A methionine on the target, a TetR-family transcriptional regulator from Cohaesibacter, lies against a phenylalanine, an isoleucine and a tyrosine of the starting design, an 87-residue minibinder with three helices. All structures and binding outcomes described here are computed predictions, not measurements.

Target sequence: MRVKTDEKRLEILQVAAKVFGQNGYHGASMSAISAELGGSKATLYGYYSSKEELFAAVLMQSLDDQGTAVFRIFEDRDNDDLAGQLKKFGRDYLDFITDQETMALFRSAVSEDFEGKLSQLLYKNGQGRGWGEVEDFMALKMQQGAISGPSAQIVSLHLKGLLESGVAEPIMYRCPPLLDFDLAVDAAVDAFMNAYGGAG

Starting binder sequence: LSRAFFFSLFNAYRVAKEIAKEEGDPSNAKLIFLKILYYYFKDRLKIVEERKKKNGGKFSKEEEEEEKALKELIEATEEAIERLEKR

Backbone model:
Amino acid sequence: MRVKTDEKRLEILQVAAKVFGQNGYHGASMSAISAELGGSKATLYGYYSSKEELFAAVLMQSLDDQGTAVFRIFEDRDNDDLAGQLKKFGRDYLDFITDQETMALFRSAVSEDFEGKLSQLLYKNGQGRGWGEVEDFMALKMQQGAISGPSAQIVSLHLKGLLESGVAEPIMYRCPPLLDFDLAVDAAVDAFMNAYGGAG
Amino acid sequence: LSRAFFFSLFNAYRVAKEIAKEEGDPSNAKLIFLKILYYYFKDRLKIVEERKKKNGGKFSKEEEEEEKALKELIEATEEAIERLEKR
């Protein structure tokens, strides 16, 4: 019996990504991917049972890598320019969430689930968790004295609300944002810092 | 599942839309999206279960929560797919 390894799984994903990129989703096949791997079809099928399963794995790994990049700014834990750090995050956040056409269709796709169960699970495991990185960062800054407020959770949610103000709602209706994104981010972070920024 | 999963969901729907358009039926984007999610969650669960076997059946609380969440997501996604395919 062949033992699966993380190294082999990653190799399969890398080769599959290449074949999907070169041939498109429809032009790619499990046979072509196996041939590019240089191994037997049995090895490939031991990890992924279909083109559909393999494509989903390749796609979601790539999208997860892109999504985590939005939070990378918070790895700089000793940055003296907190306002600048939050503005860079805020701009990346708004750029990421404001594809008007896709946002409207995404909301439609999740609204037809059975009793709302899927949408609740997607929120719990997605959006509801995504701001945990911001909460962790805010907790650190509160410990350092750079931010004061009732809790890391509350100040994080207030930042989210401020960033989205005048931008997220119009986009839901396929209308232009009420504010230019640079202005929206600057105003949101300035208000946040005025409310919760620690006095030096 | 990563804390960035919401961003992955949003962009997965964008990809599903493009596939549906290439197939000549833009209305099929929702089904394609749900199938991407279904296969992704199944793949993630398989990886989690393999890790459990390698660790002698031990999981952290966070890993146990992920396993439970994936099982619930698979069930809910499968039900949503079945409803669309019966229309």

The first variant swaps binder phenylalanine 10 to glycine and arginine 14 to lysine, both in helix 1. Phe10 rests against target Asp99, Thr102 and Met103, while Arg14 only grazes Asp99 and Thr102. The pair is predicted to stabilize the complex and becomes the running best. Neither new residue makes much contact, although binder Glu22 gains a hydrogen bond to target His26. Removing the ring may let the helix settle more comfortably.

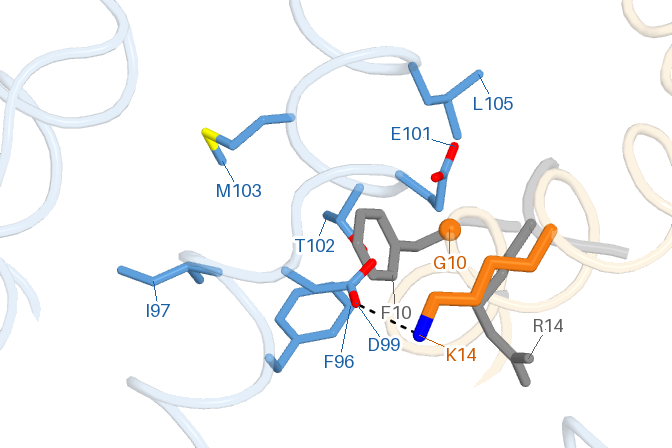
Phenylalanine 10 to glycine and arginine 14 to lysine near target Asp99, Thr102 and Met103, with old side chains gray, new ones orange and target residues blue. In every panel, a dashed line is a polar contact in that particular model; the description keeps to bonds found in a majority of the models.

The next variant changes serine 8 to alanine and glycine 10 to serine. Ser8 hydrogen-bonds to the backbone of target Leu63, and Gly10 brushes target Thr102. These swaps lower predicted affinity and are dropped. Ala8 still touches Leu63 but loses the bond, while Ser10 forms one with Thr102. Either the lost bond or crowding at position 10 could be responsible.

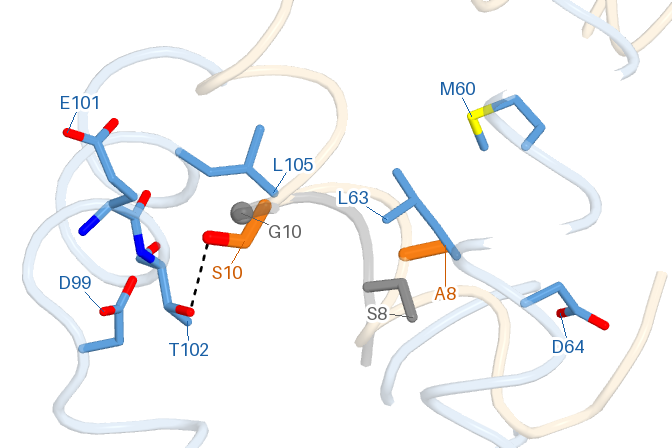
Serine 8 to alanine and glycine 10 to serine, with target Leu63 and Thr102.

Serine 2 to arginine, in the N-terminal loop, accompanies isoleucine 47 to phenylalanine in helix 2. Ser2 hydrogen-bonds to target Asp64, and Ile47 lies against target Arg9. Carrying both, the binder is expected to attach less firmly, so the running best stands. Phe47 adds contact with target Asp6, but Arg2 hardly reaches Asp64, suggesting that a short, well-placed hydroxyl serves better than a long, charged chain.

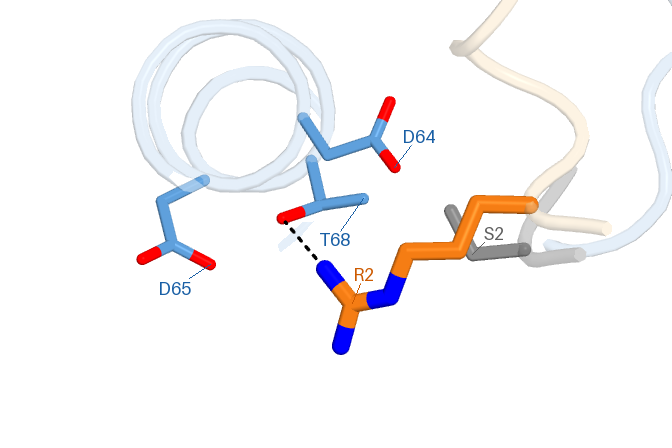
Serine 2 to arginine beside target Asp64, Asp65 and Thr68.

Serine 8 to alanine returns, now with phenylalanine 33 to tryptophan in helix 2. Ser8 bonds to target Leu63, whereas Phe33 has no consistent partner. This combination stabilizes the modelled complex and is carried forward. Ala8 stays against Leu63, and the larger Trp33 ring reaches target Leu105. Since Ala8 also appears in a weaker variant, the new hydrophobic contact is a plausible source of the gain, though it is not tested alone.

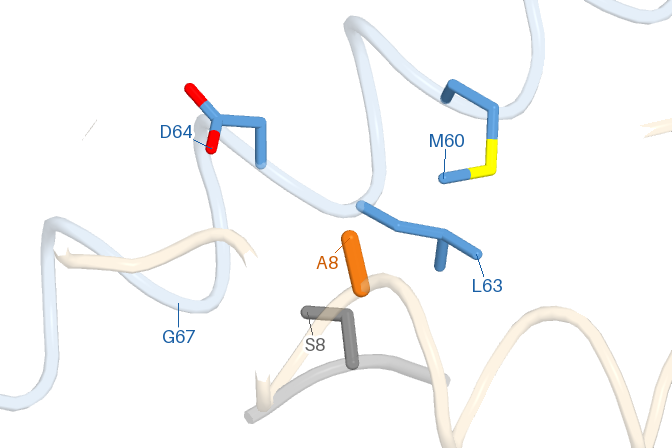
Serine 8 to alanine among target Met60, Leu63, Asp64 and Gly67.

Three swaps come together: phenylalanine 7 to valine, lysine 14 to tyrosine and lysine 30 to arginine. Phe7 nestles among target Gly67, Val70, Phe71 and Phe96, while Lys14 and Lys30 form salt bridges with target Asp99 and Glu112, respectively. Predicted affinity falls sharply, and none is kept. Val7 loses Val70 and Phe71, Tyr14 loses the Asp99 bridge, and Arg30 retains its own. An underfilled aromatic pocket and the missing charge pair probably both contribute.

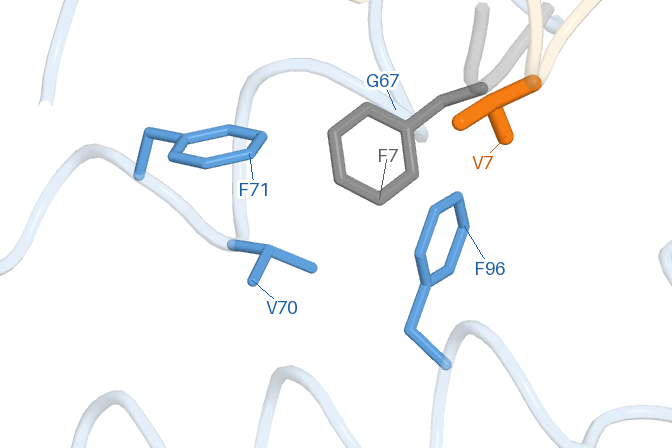
Phenylalanine 7 to valine with target Gly67, Val70, Phe71 and Phe96.

Another helix 1 variant changes alanine 4 to tyrosine and tyrosine 13 to histidine. Ala4 sits against target Gly67 and Thr68, and Tyr13 against target Leu105. The binder is predicted to hold less firmly, and both swaps are discarded. Tyr4 reaches target Phe71 and Glu133, but His13 has no steady contact and binder Arg3 loses target Glu133 and Asp136. The new ring may displace that neighbouring arginine.

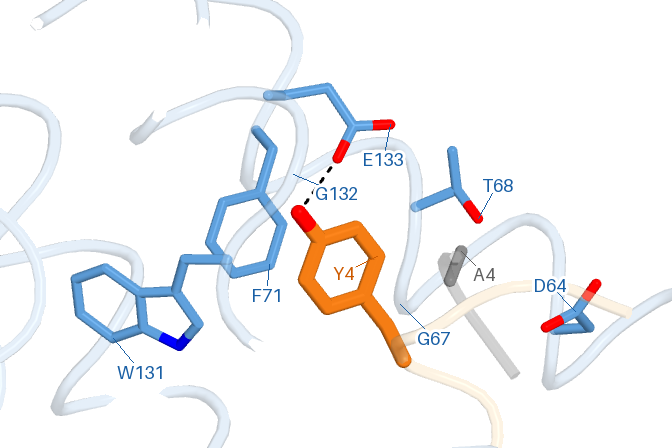
Alanine 4 to tyrosine near target Thr68, Phe71 and Glu133.

Asparagine 11 to leucine in helix 1 is paired with alanine 76 to tyrosine in helix 3. Asn11 touches target Leu63, and Ala76 touches target Lys117 and Leu118. The pair destabilizes the computed complex, leaving the running best in place. Leu11 adds target Phe96 and Tyr76 adds target Leu121, yet binder Glu23 loses its hydrogen bond to target His26. The extra bulk may shift the binder at the expense of distant contacts.

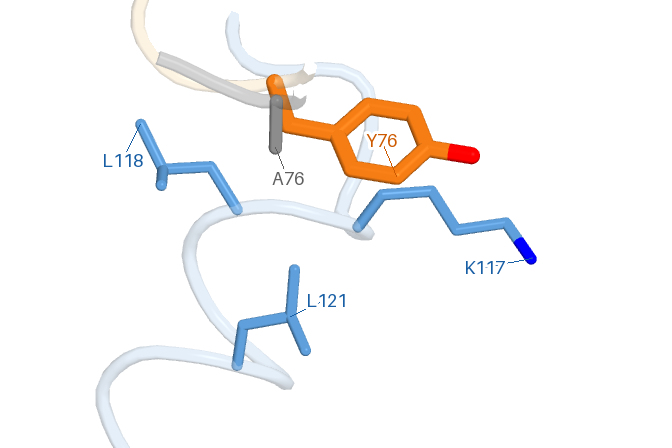
Alanine 76 to tyrosine beside target Lys117, Leu118 and Leu121.

The following variant swaps leucine 1 to proline and alanine 4 to aspartate. Leu1 touches target Asn125 and bonds through its backbone to target Arg129, while Ala4 faces target Gly67 and Thr68. The swaps greatly lower predicted affinity and are set aside. Pro1 loses both partners, Asp4 pairs with target Arg72, and binder Ser2 releases target Asp64. The loop appears to rearrange, at a cost that new salt bridges do not repay.

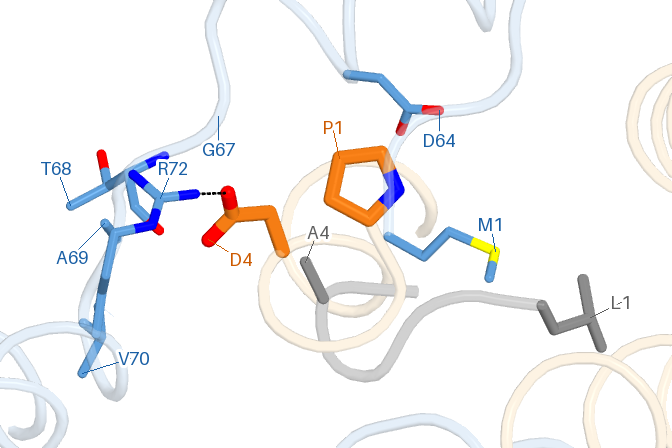
Alanine 4 to aspartate and leucine 1 to proline, with target Asp64, Gly67 and Arg72.

Lysine 14 to arginine, aspartate 43 to methionine and glutamate 72 to proline alter one position in each helix. Lys14 pairs with target Asp99, Asp43 touches target Tyr48, and Glu72 touches target Leu121. With these, the binder is expected to attach less firmly, and none is retained. Arg14 and Pro72 preserve their contacts, while Met43 only skims Tyr48. Proline may also strain helix 3, because it lacks a backbone hydrogen-bond donor.

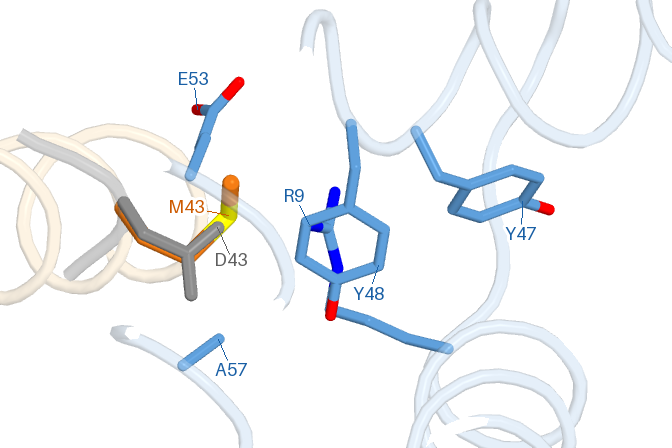
Aspartate 43 to methionine near target Arg9, Tyr48 and Glu53.

Next come alanine 4 to glycine, lysine 17 to arginine and lysine 30 to tyrosine. Ala4 contacts target Gly67 and Thr68, Lys17 pairs with target Glu101, and Lys30 bonds to target Ser108 and Glu112. The set is predicted to stabilize the complex and becomes the running best. Gly4 makes only slight contact, Arg17 keeps the bridge, and Tyr30 spreads across target Leu105, Ser108, Ala109 and Glu112. Binder Arg3 moves onto target Thr68 and Phe71. Broader packing at position 30 and more room at position 4 may both help.

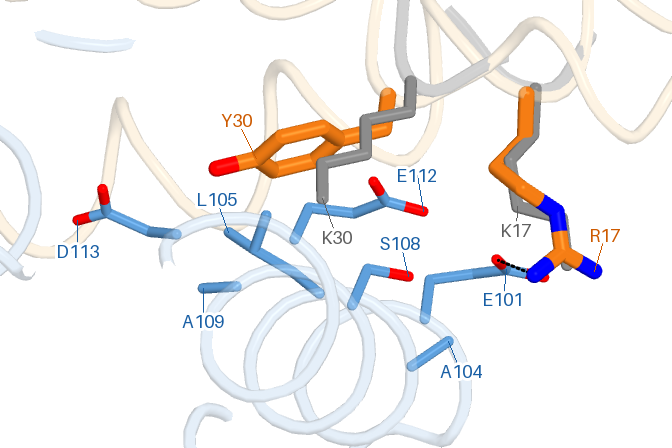
Lysine 30 to tyrosine and lysine 17 to arginine along target Glu101, Leu105, Ser108 and Glu112.

Arginine 3 to proline is combined with phenylalanine 7 to tyrosine and asparagine 11 to lysine. Arg3 bridges target Glu75 and Glu133, Phe7 occupies its aromatic pocket, and Asn11 touches target Leu63. Together they lower modelled affinity and are not adopted. Pro3 forfeits the bridges, Tyr7 turns toward target Gln66, and Lys11 takes over target Asp99 from binder Lys14. The net loss of charge pairing is a likely cause.

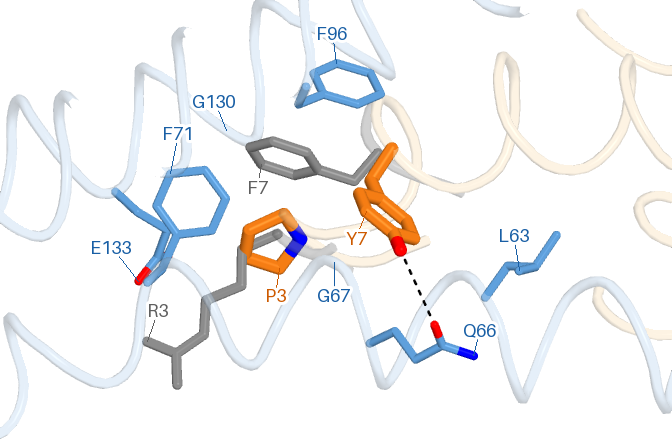
Arginine 3 to proline and phenylalanine 7 to tyrosine, with target Gln66, Phe71, Phe96 and Glu133.

A further variant changes glycine 10 to isoleucine and tyrosine 30 to glutamate. Gly10 lightly meets target Phe96, Thr102 and Leu105, while Tyr30 covers the target patch from Leu105 to Glu112. Predicted attachment is less firm, so the running best stays. Ile10 presses against Phe96 and Thr102, Glu30 makes only a hydrogen bond to target Ser108, and binder Phe7 loses target Phe71. Crowding, lost ring packing or repulsion from Glu112 could explain the decline.

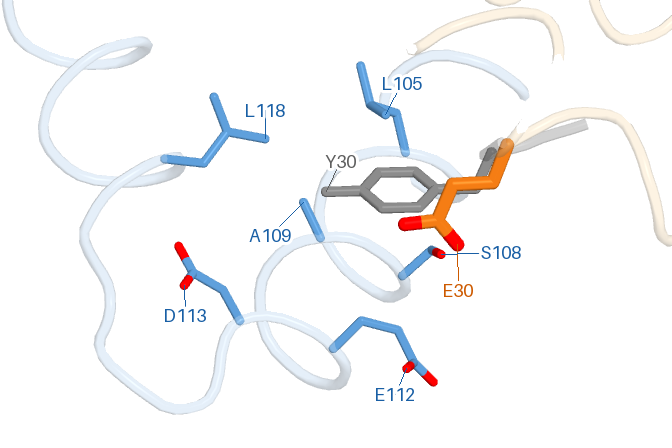
Tyrosine 30 to glutamate beside target Leu105, Ser108, Ala109 and Glu112.

Phenylalanine 7 to tyrosine recurs alongside alanine 12 to serine. Phe7 contacts target Gly67, Val70, Phe71 and Phe96, and Ala12 grazes target Leu59, Met60 and Leu63. The swaps leave the predicted stability of the complex about unchanged and are not carried forward. Both new residues keep the old contacts. The pocket therefore seems to tolerate a hydroxyl, which points to Pro3 or Lys11 in the earlier Tyr7 variant's decline.

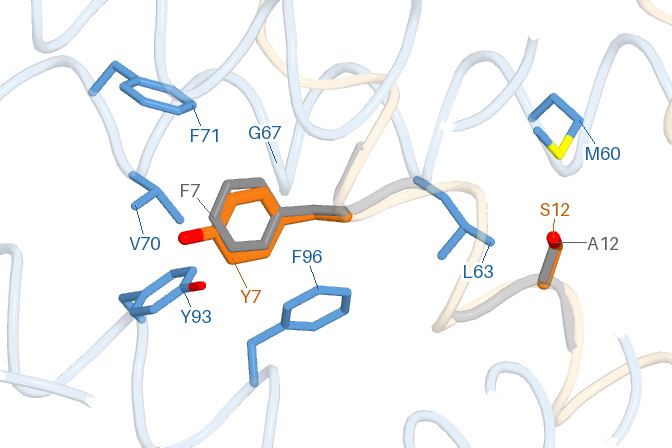
Phenylalanine 7 to tyrosine and alanine 12 to serine, with target Met60, Leu63, Phe71 and Phe96.

Glycine 4 to alanine is tried with alanine 76 to isoleucine. Gly4 lies loosely by target Leu63, Asp64, Gly67 and Thr68, and Ala76 meets target Lys117 and Leu118. The pair lowers computed affinity and is dropped. Ala4 closes on Gly67 and Thr68, and Ile76 adds target Leu121, but binder Arg3 loses Thr68. As with earlier enlargements at these positions, space may be limiting.

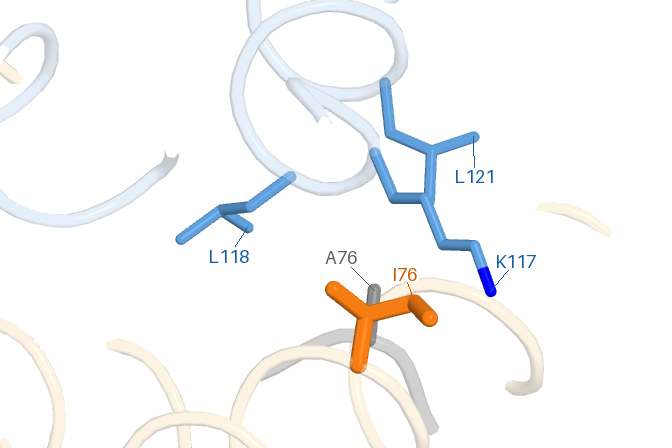
Alanine 76 to isoleucine against target Lys117, Leu118 and Leu121.

Phenylalanine 5 to glutamine and tyrosine 13 to threonine both alter helix 1. Phe5 lies against target Met60, Leu122 and Asn125, while Tyr13 touches target Ala104 and Leu105 and hydrogen-bonds to Ser108. Carrying these, the binder is expected to attach far less firmly, and neither is kept. Gln5 merely brushes target Asp64, and Thr13 contacts target Thr102 and Leu105 without the Ser108 bond. Losing both rings probably removes much buried hydrophobic surface.

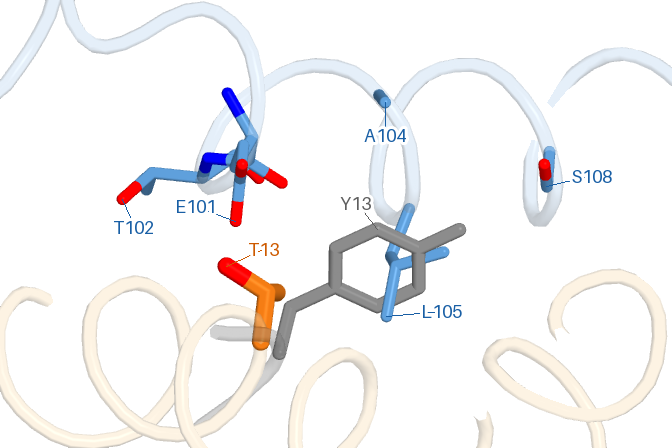
Tyrosine 13 to threonine near target Thr102, Ala104, Leu105 and Ser108.

The best design overall carries Gly4, Ala8, Gly10, Lys14, Arg17, Tyr30 and Trp33. It is predicted to bind far better than the start, and its interface is modelled with confidence.

Final binder sequence: LSRGFFFALGNAYKVAREIAKEEGDPSNAYLIWLKILYYYFKDRLKIVEERKKKNGGKFSKEEEEEEKALKELIEATEEAIERLEKR

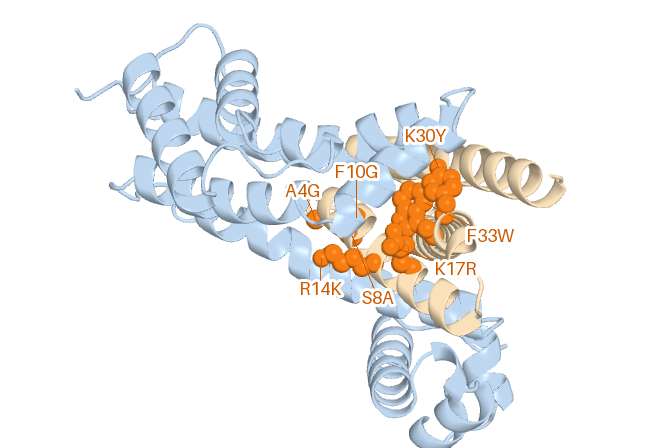
The whole final complex, with the target pale blue, the binder pale orange and side chains that differ from the start as orange spheres.

Because every variant combines swaps, preferences at single positions remain inferences. The predictions favor an aromatic binder face: Phe5 on target Met60 and Leu122, phenylalanine or tyrosine at position 7 by target Phe71 and Phe96, and Tyr13, Tyr30 and Trp33 around target Leu105. They also favor polar partners for the target's acids, with binder Ser2 at Asp64, Arg3 at Glu75 and Glu133, Lys14 at Asp99 and Arg17 at Glu101. Close approaches appear to suit small binder residues, namely glycine at positions 4 and 10 and alanine at 76. The predictions disfavor enlarging those residues even when contacts are gained, replacing the interface rings with smaller or charged side chains, and placing proline in the N-terminal loop or helix 3.